The target is a peptide synthase from Legionella quinlivanii.

Target sequence: MNTQQFNTLIADEEIPDGLIDSLQKCWLELFNSTSIDLNESFFHLGADSITVLKLLFRIQQQFGIRLVFRDIFENPTINLQAHLIKCKTHELS

Starting minibinder sequence: SAEEIAQRLQYLIGMVEYFLEKSNLSEEGKRAFRRAIEELKEIKERFKREPNKERLRREVERVLSRLARYHPIFNGGMVRAVVELLLQ

All structures and binding outcomes here are computed predictions rather than measurements.

## Step 1: Q7R

The mutation Q7R replaces Gln7 in binder helix 1, which lies against target Arg66 and forms a hydrogen bond with it. The predicted effect is negative, and the starting design remains the baseline. The variant has no reliable modelled placement, but repulsion between the new arginine and target Arg66 is a plausible cause.

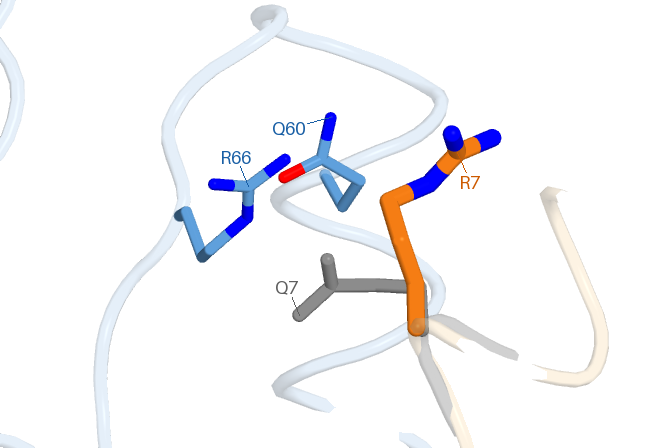
Q7R near target Gln60 and Arg66, with the old side chain in gray, the new one in orange and target residues in blue. Dashes in these pictures mark polar contacts in a single prediction; the text counts only contacts that most of the models share.

## Step 2: Y18H

Y18H changes a tyrosine in binder helix 1 that rests on target Phe69, Arg70 and Phe73. The variant is far inferior by the score and is discarded. Its contacts are uncertain. Histidine is smaller and more polar, and probably covers the two target phenylalanines less well.

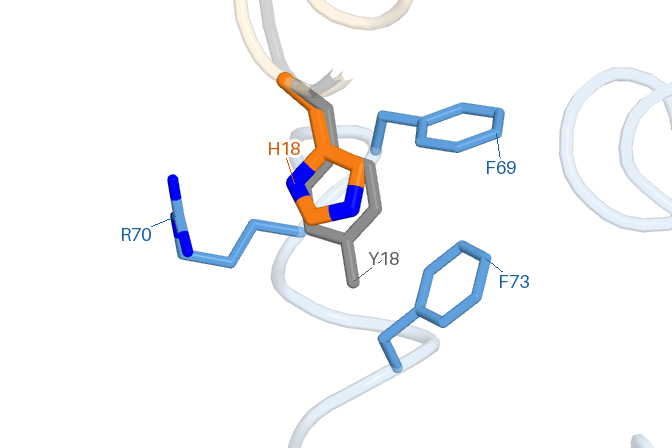
Y18H overlaid on the baseline pose, with target Phe69, Arg70 and Phe73.

## Step 3: G14W, M15I and Y18I

G14W, M15I and Y18I all fall in binder helix 1. Gly14 grazes target Phe69, Met15 contacts target Leu53 and Phe69, and Tyr18 covers target Phe69, Arg70 and Phe73. Together they have a strongly negative predicted effect, and none is kept. No dependable complex emerges. Tryptophan may crowd the interface, or the branched isoleucines may lack the reach of the residues they replace, but these effects cannot be separated.

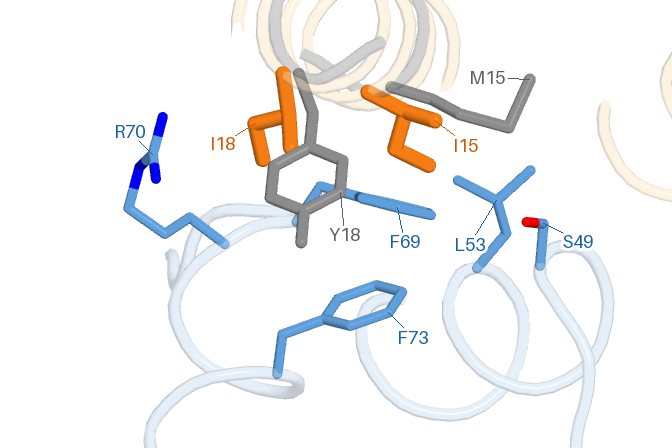
M15I and Y18I overlaid on the baseline pose, with target Ser49, Leu53, Phe69, Arg70 and Phe73.

## Step 4: Y11S, F19L and L85G

This step combines Y11S and F19L in binder helix 1 with L85G in helix 4. Tyr11 lies against target Leu56 and Phe57, Phe19 brushes target Ser49 and Phe69, and Leu85 meets target Leu53, Lys54 and Phe57. By the score, the combination is far inferior, so the baseline stands. The binder cannot be placed with confidence. Removing two large side chains around target Phe57 likely sacrifices nonpolar burial.

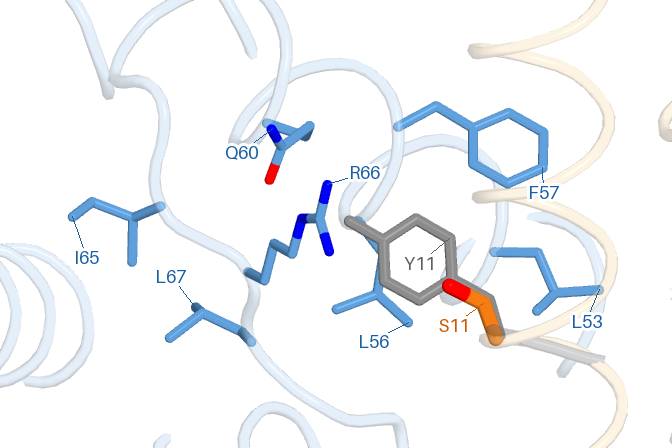
Y11S overlaid on the baseline pose, with target Leu53, Leu56, Phe57, Gln60, Ile65, Arg66 and Leu67.

## Step 5: M78F

In binder helix 4, M78F replaces a methionine that contacts target Ile50. The predicted effect is positive, and the variant becomes the baseline. Phe78 keeps that contact and also reaches target Ser49. Elsewhere, binder Tyr11 takes over from Gln7 in packing against target Arg66. A broad, rigid ring probably covers the surface around target Ile50 better than flexible methionine does.

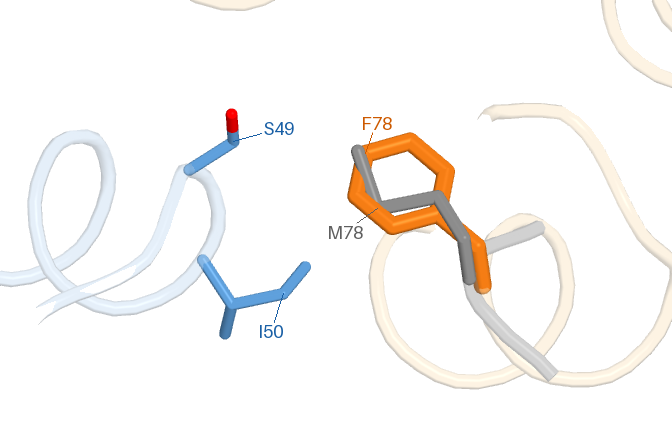
M78F beside target Ser49 and Ile50.

## Step 6: Y11D

Y11D puts an acid in place of binder Tyr11, which now contacts target Leu56, Phe57, Gln60 and Arg66 and hydrogen-bonds to Gln60. The result is inferior by the score and is not retained. Asp11 still touches target Leu56 and Phe57 and forms a salt bridge with Arg66, but loses Gln60. Binder Gln7 regains its packing and hydrogen bond with target Arg66. These gains apparently do not repay the loss of the aromatic ring and the cost of placing a charge beside nonpolar residues.

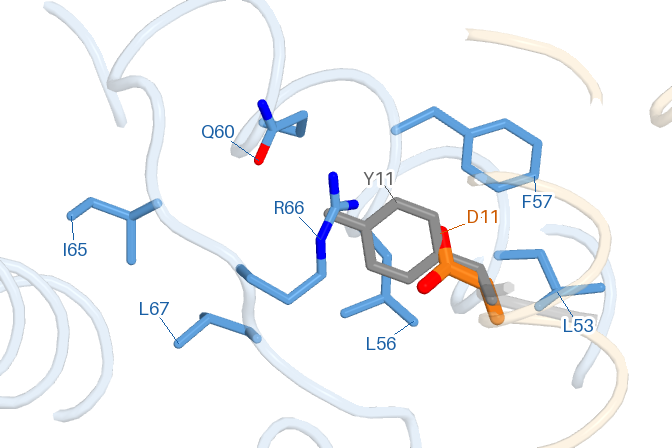
Y11D among target Leu53, Leu56, Phe57, Gln60, Ile65, Arg66 and Leu67.

## Step 7: Q7M, F78Y and L85A

Q7M, F78Y and L85A alter binder helices 1 and 4. In the baseline, Gln7 only grazes target Gln60, Phe78 covers target Ser49 and Ile50, and Leu85 contacts target Ile50, Lys54 and Phe57. Their joint predicted effect is negative, and the set is dropped. Met7 rests on target Gln60, and Tyr78 hydrogen-bonds to target Ser49 while keeping Ile50. Ala85 reaches only target Lys54. Its lost hydrophobic contacts may outweigh the gains, although no mutation is isolated here.

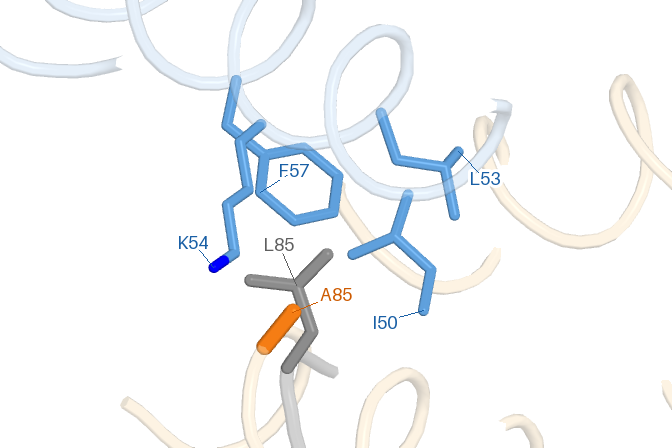
L85A with target Ile50, Leu53, Lys54 and Phe57.

## Step 8: L85Q

L85Q alone replaces the binder leucine that sits against target Ile50, Lys54 and Phe57. The score places this variant far inferior to the baseline, which is kept. No trustworthy arrangement is predicted. Glutamine is similar in size to leucine but polar, which suggests that this position needs hydrophobic character.

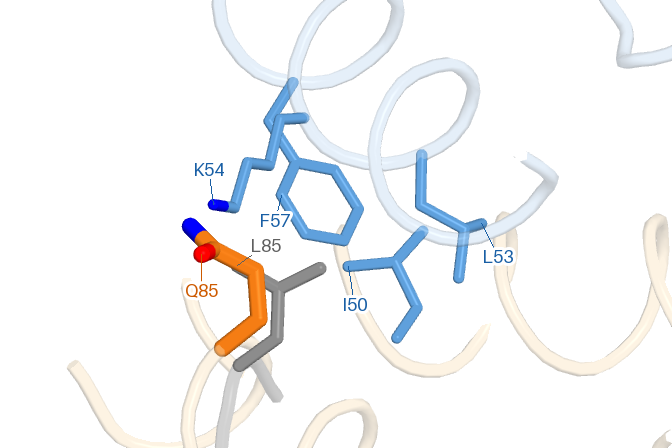
L85Q with target Ile50, Leu53, Lys54 and Phe57.

## Step 9: M15W

M15W enlarges binder Met15, the helix 1 residue that contacts target Leu53 and Phe69. The predicted effect is strongly negative, and methionine stays. The new contacts cannot be assigned reliably. A bulky, rigid indole probably does not fit a space to which a slender methionine can adapt.

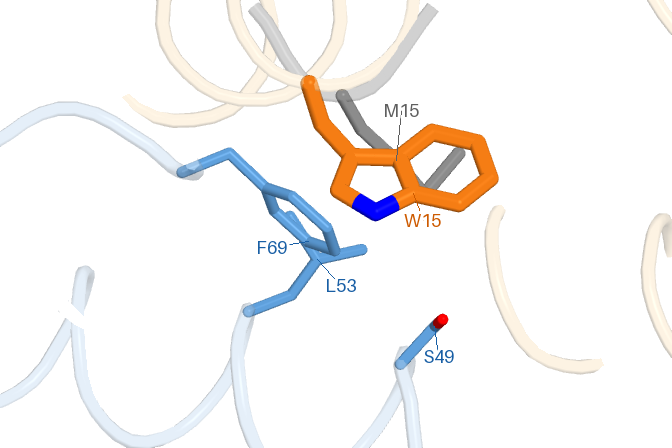
M15W overlaid on the baseline pose, with target Ser49, Leu53 and Phe69.

## Step 10: L12V

L12V shortens a residue in binder helix 1 that has only marginal contact with target Leu53. This variant is superior by the score and is carried forward with M78F. Val12 touches target Leu53 just as lightly, so the contacts do not explain the gain.

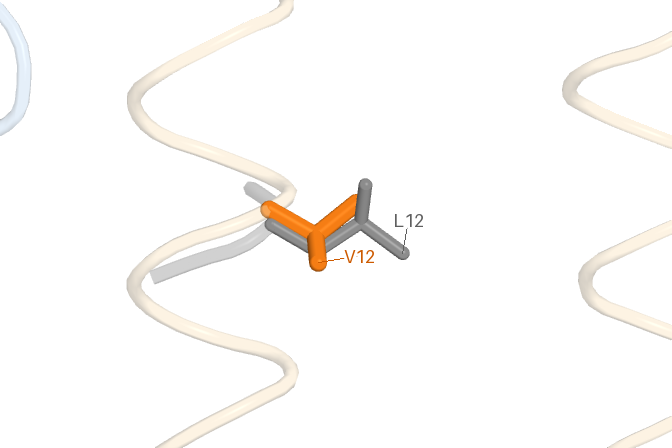
L12V, with no target residue near enough to be drawn.

## Step 11: Q7S, F19Y and E59D

Q7S and F19Y in binder helix 1 accompany E59D in helix 3. In this baseline, Gln7 lies against target Arg66 and Phe19 against target Phe69, while Glu59 has no consistent target contact. The predicted effect is positive, and all three mutations join the baseline. Ser7 hydrogen-bonds to target Gln60 and Arg66, and Tyr19 exchanges the contact with target Phe69 for a hydrogen bond to Ser49. Asp59 gains no steady partner on the target. The new hydroxyl bonds are a plausible explanation, but the credit belongs to the set.

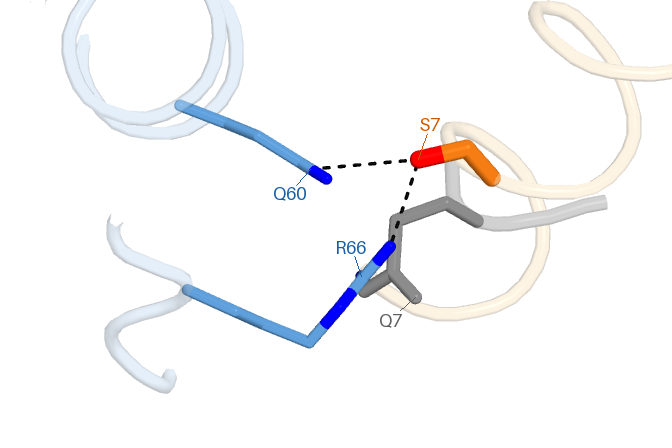
Q7S beside target Gln60 and Arg66.

## Step 12: E21D

E21D shortens the acid in binder helix 1 that forms a salt bridge with target Arg70. The predicted effect is neutral, and the baseline keeps Glu21. Asp21 has no persistent target contact. The bridge therefore seems to contribute little, as is common for ion pairs that compete with water.

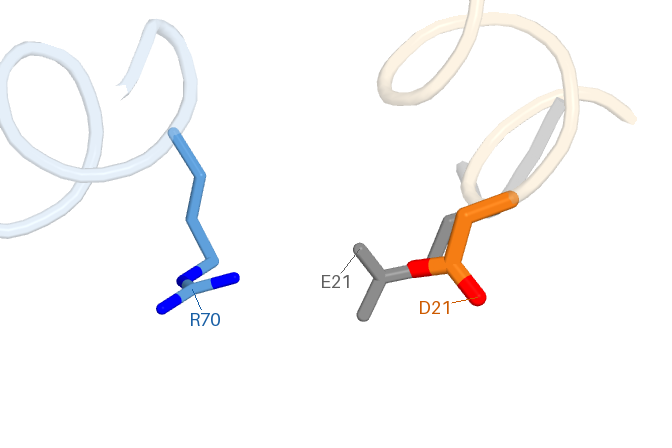
E21D beside target Arg70.

## Step 13: N24P

N24P introduces proline into a binder loop, where Asn24 makes no regular contact with the target. The variant is about level with the baseline by the score and is not adopted. Pro24 does not engage the target either, and the loop appears to tolerate its restricted backbone.

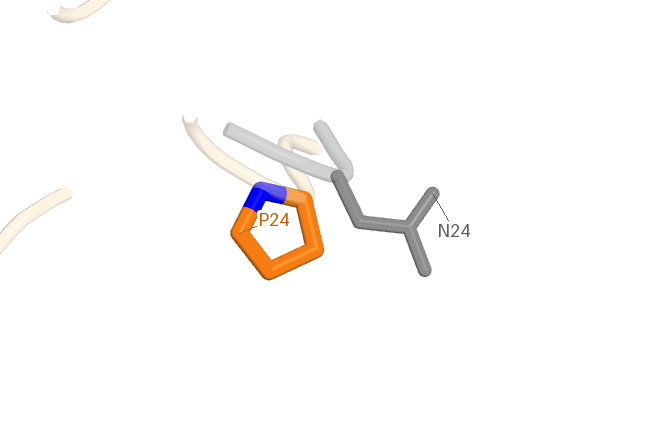
N24P, with no target residue close enough to appear.

## Step 14: R8Y, Y11V and L85N

R8Y, Y11V and L85N change binder residues that all touch target Phe57. Tyr11 also contacts target Leu56, Gln60 and Arg66, with a hydrogen bond to Gln60, and Leu85 also meets target Leu53 and Lys54. A strongly negative predicted effect leaves the baseline unchanged. The variant's position on the target is uncertain. The result agrees with the earlier single mutations at binder positions 11 and 85, so lost hydrophobic coverage is a likely contributor.

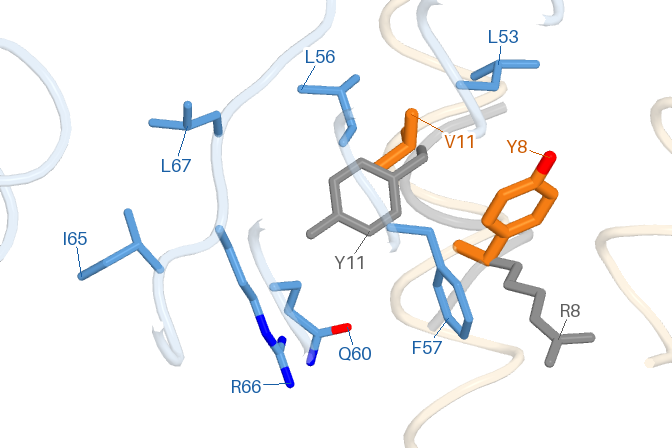
Y11V and R8Y with target Leu53, Leu56, Phe57, Gln60, Ile65, Arg66 and Leu67.

## Step 15: Y18F

Y18F removes the hydroxyl from binder Tyr18, which lies across target Phe69, Arg70 and Phe73. The score is essentially unchanged, and tyrosine is retained. Phe18 contacts the same residues. Taken with Y18H, this suggests that the hydrophobic six-membered ring matters and the hydroxyl is dispensable.

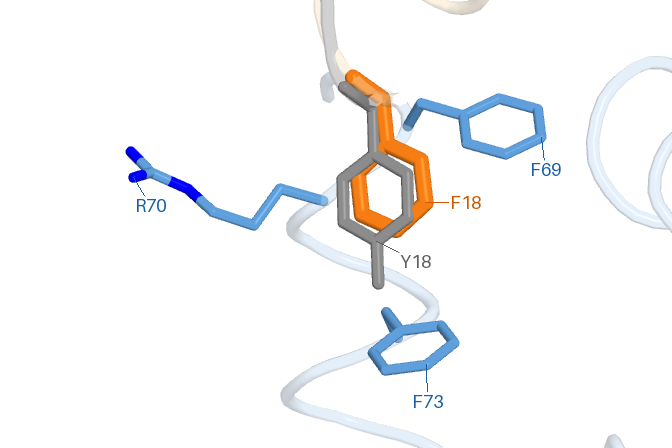
Y18F against target Phe69, Arg70 and Phe73.

## Step 16: S7E, R8E and G14F

S7E, R8E and G14F add two acids and a ring to binder helix 1. Ser7 hydrogen-bonds to target Gln60 and Arg66, Arg8 rests on target Phe57, and Gly14 skims target Phe69. The variant proves far inferior by the score and is set aside. No credible binding geometry is obtained. As in step 3, bulk at position 14 may obstruct the approach to target Phe69, though the acids could also be responsible.

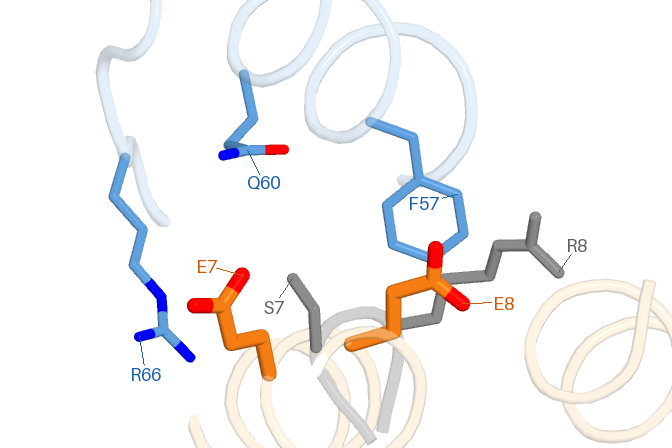
S7E and R8E near target Phe57, Gln60 and Arg66.

## Step 17: A81F

A81F enlarges an alanine in binder helix 4 that contacts target Ile50. Here the predicted effect is negative, so alanine remains. Phe81 still reaches only target Ile50. The ring finds no new partner and may crowd a spot already covered by binder Phe78 and Val82.

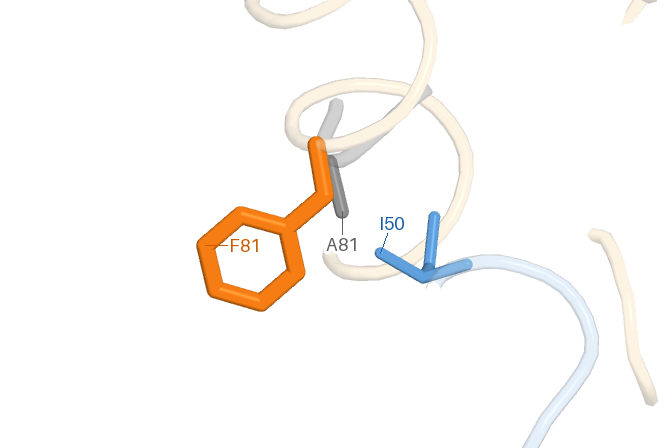
A81F beside target Ile50.

## Step 18: R8Y, Y19F and F78A

R8Y, Y19F and F78A span binder helices 1 and 4. Arg8 contacts target Phe57, Tyr19 hydrogen-bonds to target Ser49, and Phe78 covers target Ser49 and Ile50. The combination is far inferior by the score and is not kept. Tyr8 maintains contact with target Phe57, Phe19 gives up the hydrogen bond and returns to target Phe69, and Ala78 scarcely reaches target Ile50. Binder Ile73 gains a contact with target Ser49. Losing both the ring and the hydrogen bond near target Ser49 probably explains the decline, though their shares are unknown.

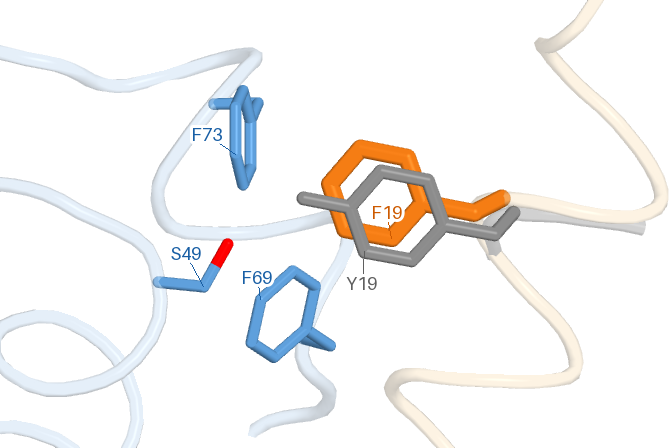
Y19F with target Ser49, Phe69 and Phe73.

## The resulting design and what the target favors

The best design is the baseline established in step 11, which carries Q7S, L12V, F19Y, E59D and M78F. It is far superior to the starting design by the score, and its interface is predicted with confidence.

Final sequence: SAEEIASRLQYVIGMVEYYLEKSNLSEEGKRAFRRAIEELKEIKERFKREPNKERLRRDVERVLSRLARYHPIFNGGFVRAVVELLLQ

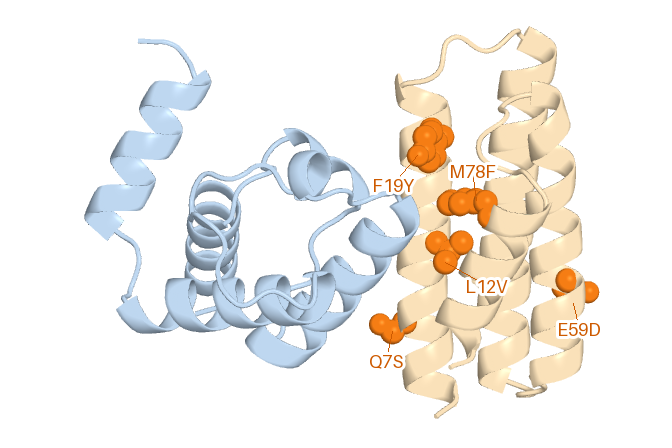
The whole final complex, with the target in pale blue, the binder in pale orange and side chains that differ from the start as orange spheres.

The predictions favor a binder whose helices 1 and 4 cover the target's hydrophobic surface with side chains of matching size. On helix 1, they favor tyrosine at position 11 against target Leu56, Phe57, Gln60 and Arg66, a slender methionine at 15 against target Leu53 and Phe69, and tyrosine or phenylalanine at 18 against target Phe69, Arg70 and Phe73. On helix 4, they favor phenylalanine at 78 and a small residue at 81, which join Val82 around target Ile50. Leucine is preferred at 85, where it meets target Leu53, Lys54 and Phe57. Binder Arg8 also touches target Phe57, but is never varied alone.

Among polar contacts, the favored design has Ser7 bonded to target Gln60 and Arg66 and Tyr19 bonded to target Ser49, although these are supported only as part of a combination. The salt bridge from binder Glu21 to target Arg70 appears optional, and valine is preferred to leucine at binder position 12 for no evident structural reason.

The predictions argue against arginine at binder position 7, aspartate at 11, histidine at 18, a polar residue such as glutamine at 85, and large rings at 15 or 81. Bulk at 14 and very small residues at 78 or 85 also look unfavorable, though that evidence comes only from combined mutations.